Reading an antibody interface on a viral peptidyl-tRNA hydrolase

The target is peptidyl-tRNA hydrolase from unclassified Klosneuvirinae, and the binder is an antibody Fv made of two chains, VH and VL. The surface it covers combines two helices, a strand edge and the loops around them. Greasy patches lie beside lysines at one end and a cluster of aspartates at the other. Every structure and binding effect described here is a computed prediction, not a measurement.

Target sequence: METKKEDNIVMYIILNSDLSMTKGKCVSQACHVVQLITEKILRSGYESDHIPEEYIIYKKWSLCPTKIVLKATTEQLIRLSKMDGASEMIDDGQTQVHPDSLTCVGFAPSNKLYDIMKDFKLL
Starting binder, the first reference: VH: QVQLVQSGAEVKKPGASVKVSCKASGYTFTNSNIHWVRQAPGQGLEWMGTIRPKSGNTNYAQKFQGRVSMTRDTSTSTVYMELSSLRYEDTAVYYCARENVYYFGDGFYIANRYLDYWGQGTLVTVSS VL: QSVLTQPASVSGSPGQSITISCTGTSSDVEEYLKVSWYQQHPGKAPKLMIYEVSKRASGVSSRFSGSKSGNTASLTISGLQAEDEADYYCFSHENPTTYVFGGGTKLTVL

Here is the predicted structure of the unmutated complex.
Amino acid sequence: METKKEDNIVMYIILNSDLSMTKGKCVSQACHVVQLITEKILRSGYESDHIPEEYIIYKKWSLCPTKIVLKATTEQLIRLSKMDGASEMIDDGQTQVHPDSLTCVGFAPSNKLYDIMKDFKLL
Amino acid sequence: QVQLVQSGAEVKKPGASVKVSCKASGYTFTNSNIHWVRQAPGQGLEWMGTIRPKSGNTNYAQKFQGRVSMTRDTSTSTVYMELSSLRYEDTAVYYCARENVYYFGDGFYIANRYLDYWGQGTLVTVSS
Amino acid sequence: QSVLTQPASVSGSPGQSITISCTGTSSDVEEYLKVSWYQQHPGKAPKLMIYEVSKRASGVSSRFSGSKSGNTASLTISGLQAEDEADYYCFSHENPTTYVFGGGTKLTVL
Repeated sequence: METKKEDNIVMYIILNSDLSMTKGKCVSQACHVVQLITEKILRSGYESDHIPEEYIIYKKWSLCPTKIVLKATTEQLIRLSKMDGASEMIDDGQTQVHPDSLTCVGFAPSNKLYDIMKDFKLL
Repeated sequence: QVQLVQSGAEVKKPGASVKVSCKASGYTFTNSNIHWVRQAPGQGLEWMGTIRPKSGNTNYAQKFQGRVSMTRDTSTSTVYMELSSLRYEDTAVYYCARENVYYFGDGFYIANRYLDYWGQGTLVTVSS
Repeated sequence: QSVLTQPASVSGSPGQSITISCTGTSSDVEEYLKVSWYQQHPGKAPKLMIYEVSKRASGVSSRFSGSKSGNTASLTISGLQAEDEADYYCFSHENPTTYVFGGGTKLTVL
């Protein structure tokens, strides 16, 4: 199957499958990450003398704003968090056994992440 | 604006402990992670650990586990780093540095992962 | 444990461009490395130059740029000037709570 780059602009959101998060908590983590990603991209567009590449990709994505929500083990999520463009959500220890638990990683809209993300399961 | 002001230079003997302070001003103290980084003479930067002022939570580099203790006093916007059982190789300049964080109202945060403001450094000399 | 490898030294003449590399080591293949870069002049505290791989900190000259390819991040300084002579460090987290500096690169301006 041949997939066009522009046709595969996706916002990926990956939740930690090793944590016992309620459905509401999972949803709130995804919402926080989307809010942060969006605010950062929009700010970069108005704070710059030229339009950043990430803003251009965001505009293309916003015409059909696909999000895919996946799950990953803690070890996998830590690796994802080291990637450029990763936004990390961390629990301050109020609801987890271990403080500073990595709960969620989200990425700005991109057509370059499929080969990495294809091996993770849907939430 | 944002400032991190550290305590003055110290001279200690091997086996003693040292406690360095770092007073923050110009921002909301609890919206940060404070990192401690040291630099031995002629050497590179070495990450020692973090403290999060909001919770008091700490995370230390493995090399310093058991010898380092980081604390904070939110009423004075001050963090402290204490290094015990000092050795000659602990002679270094010790820096505090700020990592700004974004808190949501439900106890979750996003860390920025970079150190935007640094203290002036505190020279600790270990000599007999 | 993660290691960030930098060359010990680089040099260039005024007006030239130079590049300082920062290569992560890992037991697994990683296609991206997220780093920040710090400049340190002798006797001074480090100063943030680049964050999130390629974004310049406030007040940093456009002569400084960051990029990456695979597991290698790069700091490029164009139009080299005498005041650029300093030590340069890359920095990244290993996991949500621990961090590592590269070994540092001494830049000499000839």

Residues are numbered sequentially along each chain. On the target, K25, H32, L36 and K40 line one helix, and I78 and K82 belong to the other. The strand runs from A86 to D91, with D92, P99 and D100 in nearby loops. In the starting model, VH R52 forms salt bridges with D92 and D100, VH R113 pairs with E88, and VH F108 packs among K25, Q29 and M89. The VH Y109 backbone bonds to that of I90, while VL covers I78 to A86.

1. The first mutant is VH N57→R / VL L33→I. N57, in CDR-H2, packs on P99; L33, in CDR-L1, only grazes K82. Following these mutations, how does the binder compare with the reference in predicted binding to the target? Result: It is predicted to bind comparably, so the reference stays. R57 keeps P99 and adds a salt bridge with D100 and a hydrogen bond to the backbone of D92, while I33 grazes K82 as before. Perhaps the extra charge adds little because R52 already serves both aspartates.

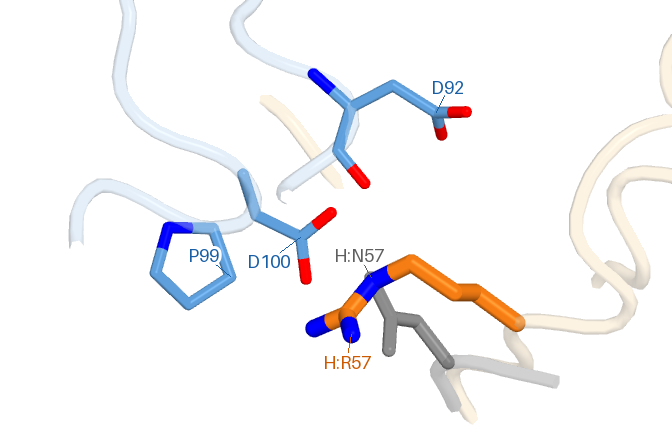
VH N57→R near target D92, P99 and D100 (blue), with the old side chain in gray and the new one in orange. These views use one predicted model apiece and draw its polar contacts as dashes; the description keeps to bonds found in a majority of the models.

2. Next comes VH F104→A / VL H93→F. F104, in CDR-H3, packs on H32 and M89. H93, in CDR-L3, hydrogen-bonds to S81 and packs on K82. Relative to the reference, would this mutant be expected to raise or lower binding? Result: Raise it, most likely, so A104 and F93 enter the reference. A104 keeps only H32, while F93 packs on S81 and K82. VH S55 and N57 also gain hydrogen bonds to D92. The larger aromatic surface of F93 may help, but the two mutations are not separated.

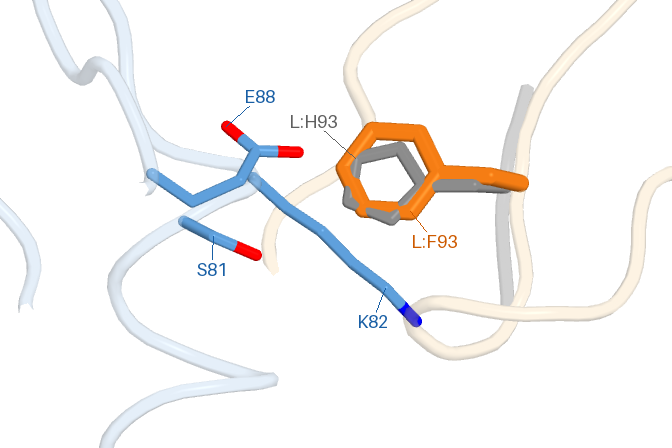
VL H93→F beside target S81, K82 and E88.

3. The mutant VH N57→R / I110→W returns to position 57, where N57 now hydrogen-bonds to D92. I110, in CDR-H3, packs on L36, S87 and M89. How should this mutant be ranked against the reference in predicted binding? Result: Above the reference, and both mutations are carried forward. R57 packs on P99 instead, and W110 covers L36, K40 and M89. Since N57→R made little predicted difference in mutant 1, the broad ring of W110 is the likelier contributor, though the background has changed.

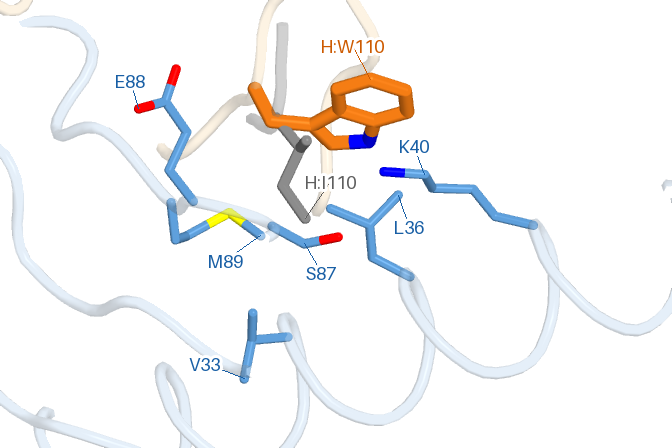
VH I110→W among target V33, L36, K40, S87, E88 and M89.

4. Consider VH K54→R / Y109→F / VL E31→G. K54 has no steady contact, and E31 lies only at the fringe of K82 and M83. Y109 packs on I90, D91 and D92, hydrogen-bonds to D100, and pairs with I90 through its backbone. Can you tell me, please, whether predicted binding gets worse or better? Result: Most likely neither, and the reference is unchanged. F109 loses the bond to D100 but keeps the packing and the backbone pairing. The aromatic ring may therefore matter more here than the hydroxyl, unless the other mutations mask a cost.

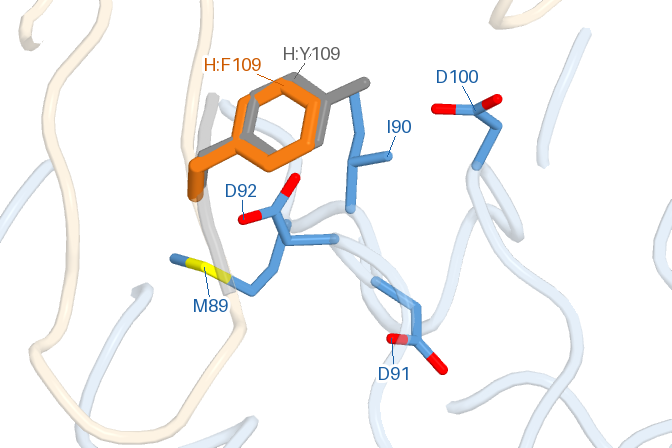
VH Y109→F beside target M89, I90, D91, D92 and D100.

5. The mutant VH G105→F / VL Y32→G adds a ring in CDR-H3 and removes one from CDR-L1. G105 has only a marginal contact with H32; Y32 packs on R79 and M83. Kindly let me know what you would expect these mutations to do to the strength of binding, if anything. Result: Probably weaken it, so neither is kept. F105 finds no steady partner, and G32 only skims K82 and M83. VH Y103 and D106 gain contacts with D92 and S28, without rescuing the prediction. Loss of the Y32 side chain is a plausible cause, but F105 may share the blame.

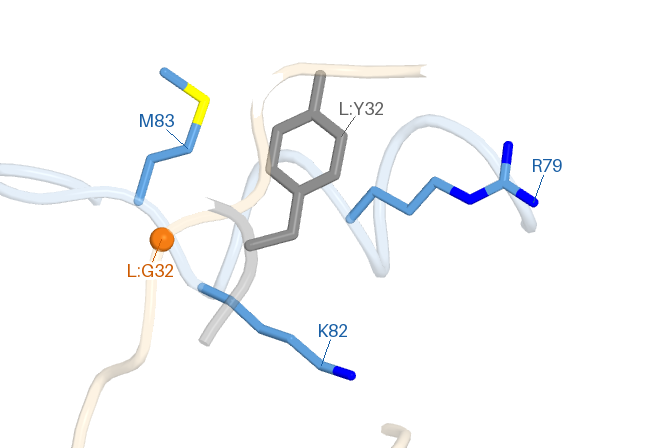
VL Y32→G near target R79, K82 and M83.

6. Now take VH R57→Y / Y109→M / VL P96→V. R57 packs on P99, Y109 holds the contacts described in mutant 4, and P96, in CDR-L3, packs on I78. Does this mutant represent an improvement in predicted binding? Result: No, a regression, and the reference stands. Y57 still packs on P99, and V96 shifts to I90, D100 and L102. M109 keeps the backbone pairing but loses D91 and D100, while R52 loses its salt bridge with D92. Unlike phenylalanine, methionine brings no aromatic ring to position 109, which may contribute.

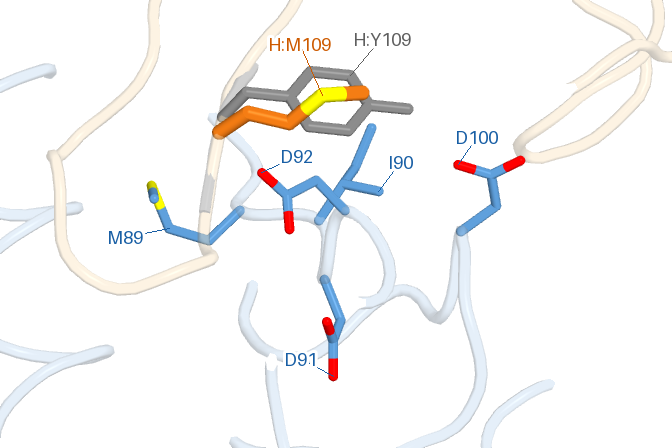
VH Y109→M beside target M89, I90, D91, D92 and D100.

7. The mutant VH N59→G / Y103→F / R113→V touches three polar side chains. N59 hydrogen-bonds to D100, Y103 lies at the edge of D92, and R113 forms a salt bridge with E88. Following these mutations, how does the binder compare with the reference? Result: It is predicted to bind far worse, and nothing is carried forward. The model does not settle on a reliable placement, so there are no new contacts to interpret. Valine cannot replace the charge pairing with E88, a likely but unisolated part of the loss.

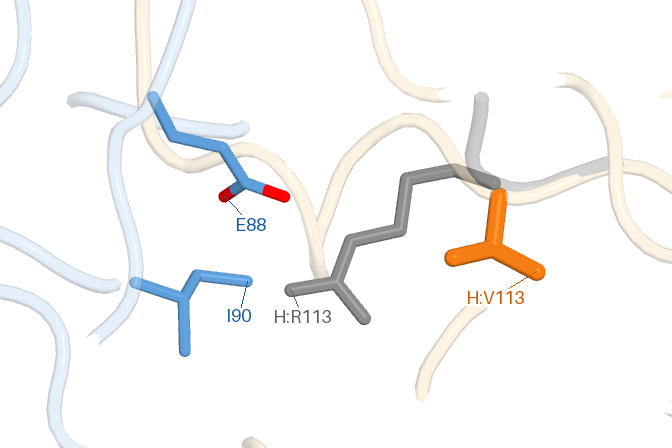
VH R113→V laid onto the earlier design's pose, near target E88 and I90.

8. Three CDR-H3 mutations follow: VH A104→R / G107→Q / Y109→L. A104 packs on H32, G107 pairs with D92 backbone to backbone, and Y109 packs along I90, D91 and D92. Relative to the reference, would this mutant be expected to raise or lower binding? Result: Lower it, most likely, and by a large margin; the reference stays. Again the predicted placement is too uncertain to read contacts from. Leucine removes the ring at position 109, as methionine did, but the other two mutations could matter as much.

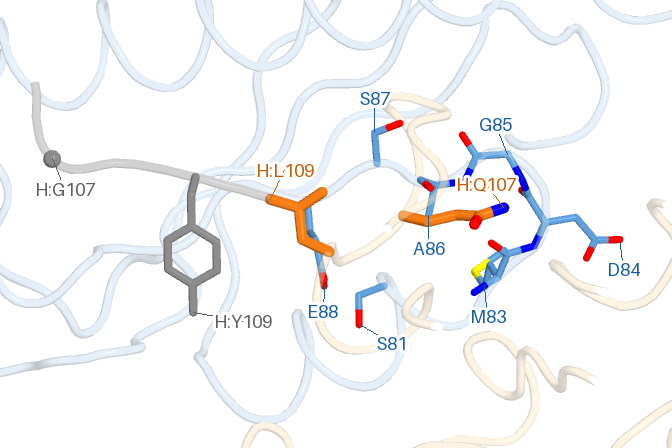
VH Y109→L and G107→Q laid onto the earlier design's pose, near target S81, M83, D84, G85, A86, S87 and E88.

9. In VH G105→Y / VL N95→S, G105 again starts with only a marginal contact to H32, while N95, in CDR-L3, packs on I78. How should this mutant be ranked against the reference in predicted binding? Result: Far below the reference, which is retained. Y105 makes no steady contact, S95 merely skims I78, and Y109 loses D91 and D100. S55 gains a hydrogen bond to D92. A bulky ring without a partner at position 105 may be unfavorable, but these contacts do not fully explain so large a drop.

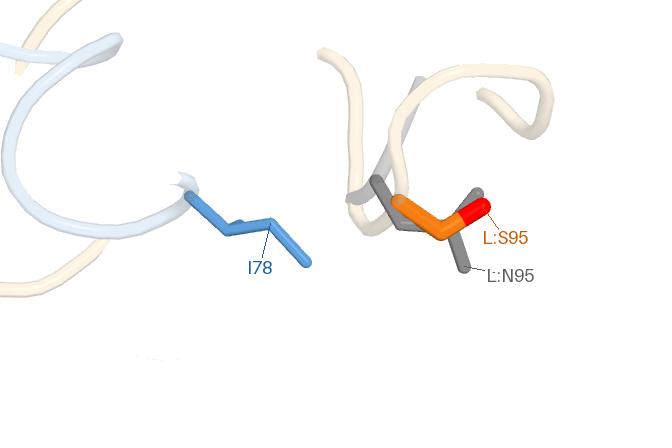
VL N95→S beside target I78.

10. The mutant VH A104→F / D106→S / VL E94→V restores the starting residue at position 104. A104 packs on H32, D106 lies at the margin of H32, and E94 uses its backbone to hydrogen-bond to K82. Can you tell me, please, whether predicted binding gets worse or better? Result: Better, most likely, and all three mutations join the reference. F104 packs on H32, Q35, L36 and M89. S106 only skims Q94, and V94 keeps the backbone bond. Y103 and S55 now hydrogen-bond to D92, although Y109 loses D91 and D100. The greasy cover F104 gives L36 and M89 is a plausible source of the gain, but it is not isolated.

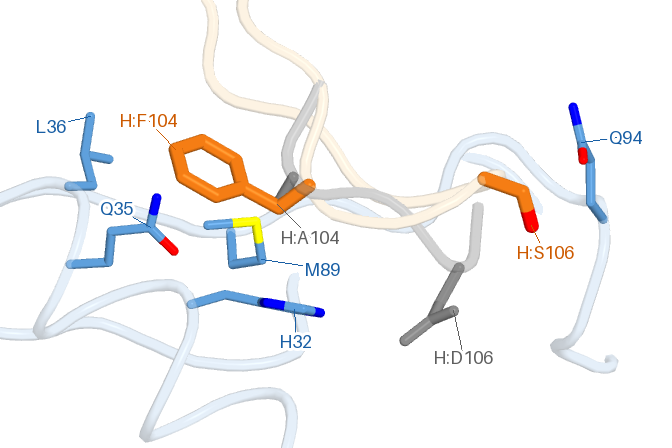
VH A104→F and D106→S near target H32, Q35, L36, M89 and Q94.

11. Next is VH R57→N / W110→S. R57 packs on P99 and hydrogen-bonds to the backbone of D92; W110 packs on L36, K40 and E88. Kindly let me know what you would expect these mutations to do to the strength of binding, if anything. Result: Probably nothing, so the reference is unchanged. N57 keeps the bond to D92's backbone and adds one to D100, while S110 bonds to the backbone of E88. Y109 regains D100, but R52, S55 and Y103 lose polar contacts with D92. New polar contacts may offset the lost packing, so W110 does not look indispensable.

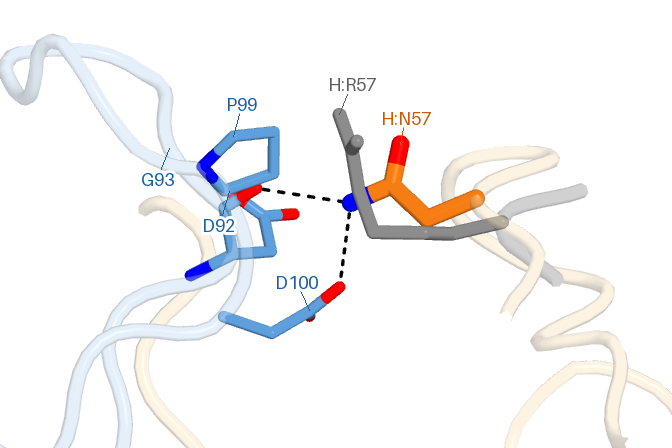
VH R57→N near target D92, G93, P99 and D100.

12. The mutant VH N59→W / Y109→L pairs a gain in bulk with the loss of a ring. N59 hydrogen-bonds to D100; Y109 packs on I90 and D92 and keeps its backbone pairing with I90. Does this mutant represent an improvement in predicted binding? Result: No, a regression, and neither mutation is kept. W59 packs on D100 without the hydrogen bond, and L109 keeps its listed contacts. R57 gains a salt bridge with D92, while S55 and Y103 let go of that residue. Trading a polar partner for D100 for a mostly greasy one may be part of the cost.

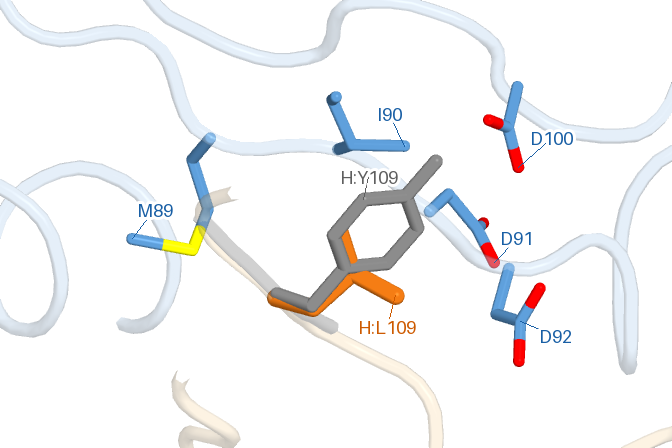
VH Y109→L beside target M89, I90, D91, D92 and D100.

13. Consider VH G107→L / VL Y32→F / P96→D. G107 pairs with D92 through the backbone, Y32 packs on K82, and P96 packs on I78 and L102. Following these mutations, how does the binder compare with the reference? Result: It is predicted to bind far worse, and the reference stays. L107 keeps the backbone pairing and F32 moves to M83, but D96 only skims I78 and L102. S55 also loses D92. A charged aspartate suits that greasy patch poorly, a likely contributor among three mutations.

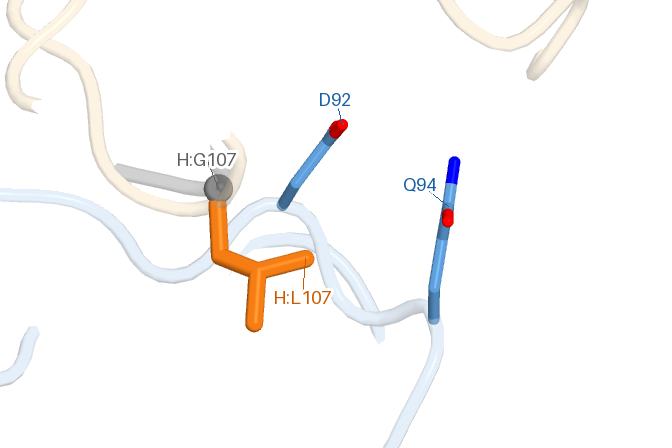
VH G107→L near target D92 and Q94.

14. In VH W110→K / VL V94→Y, W110 packs on L36, K40 and E88, and V94 hydrogen-bonds to K82 through its backbone. Relative to the reference, would this mutant be expected to raise or lower binding? Result: Lower it, most likely, and by a large margin, so neither mutation is carried forward. K110 keeps only L36, while Y94 preserves the backbone bond. New contacts include salt bridges from R57 to D92 and from VL E52 to K40, but Y103 and S55 lose D92. Placing a lysine near K40 may be unfavorable because like charges repel.

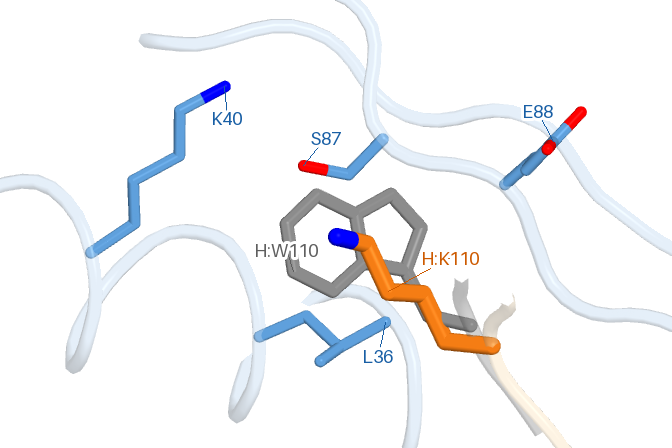
VH W110→K near target L36, K40, S87 and E88.

The best design overall is the reference set by mutant 10, predicted to bind far better than the start. It differs from the start by VH N57→R / D106→S / I110→W and VL H93→F / E94→V; position 104 is phenylalanine again.

Final binder: VH: QVQLVQSGAEVKKPGASVKVSCKASGYTFTNSNIHWVRQAPGQGLEWMGTIRPKSGRTNYAQKFQGRVSMTRDTSTSTVYMELSSLRYEDTAVYYCARENVYYFGSGFYWANRYLDYWGQGTLVTVSS VL: QSVLTQPASVSGSPGQSITISCTGTSSDVEEYLKVSWYQQHPGKAPKLMIYEVSKRASGVSSRFSGSKSGNTASLTISGLQAEDEADYYCFSFVNPTTYVFGGGTKLTVL

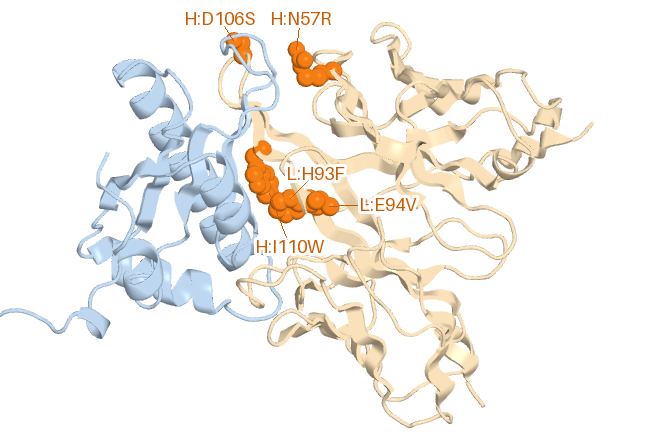
The whole final complex, with the target in pale blue, the binder in pale orange, and side chains that differ from the start as orange spheres.

What does this target want from a binder? The predictions favor matching each region's chemistry. Near D92 and D100, they favor keeping VH R52 and a polar N59; position 57 seems to accept either asparagine or arginine. Along the strand, an aromatic residue at VH 109 looks safer than leucine or methionine, and R113 is a sensible partner for E88. Over L36 and M89, F104 is favored in the latest background, though its earlier replacement by alanine came within an improved mutant. At VH 110, tryptophan and serine both appear workable, but lysine near K40 looks risky. On VL, the predictions favor aromatic residues at 93 and 32 near K82, and a greasy, uncharged residue such as proline at 96 against I78 and L102. Large rings at VH 105 and side chains added at G107 are best avoided. Most of these mutations were tried together, so these are leanings to test one at a time.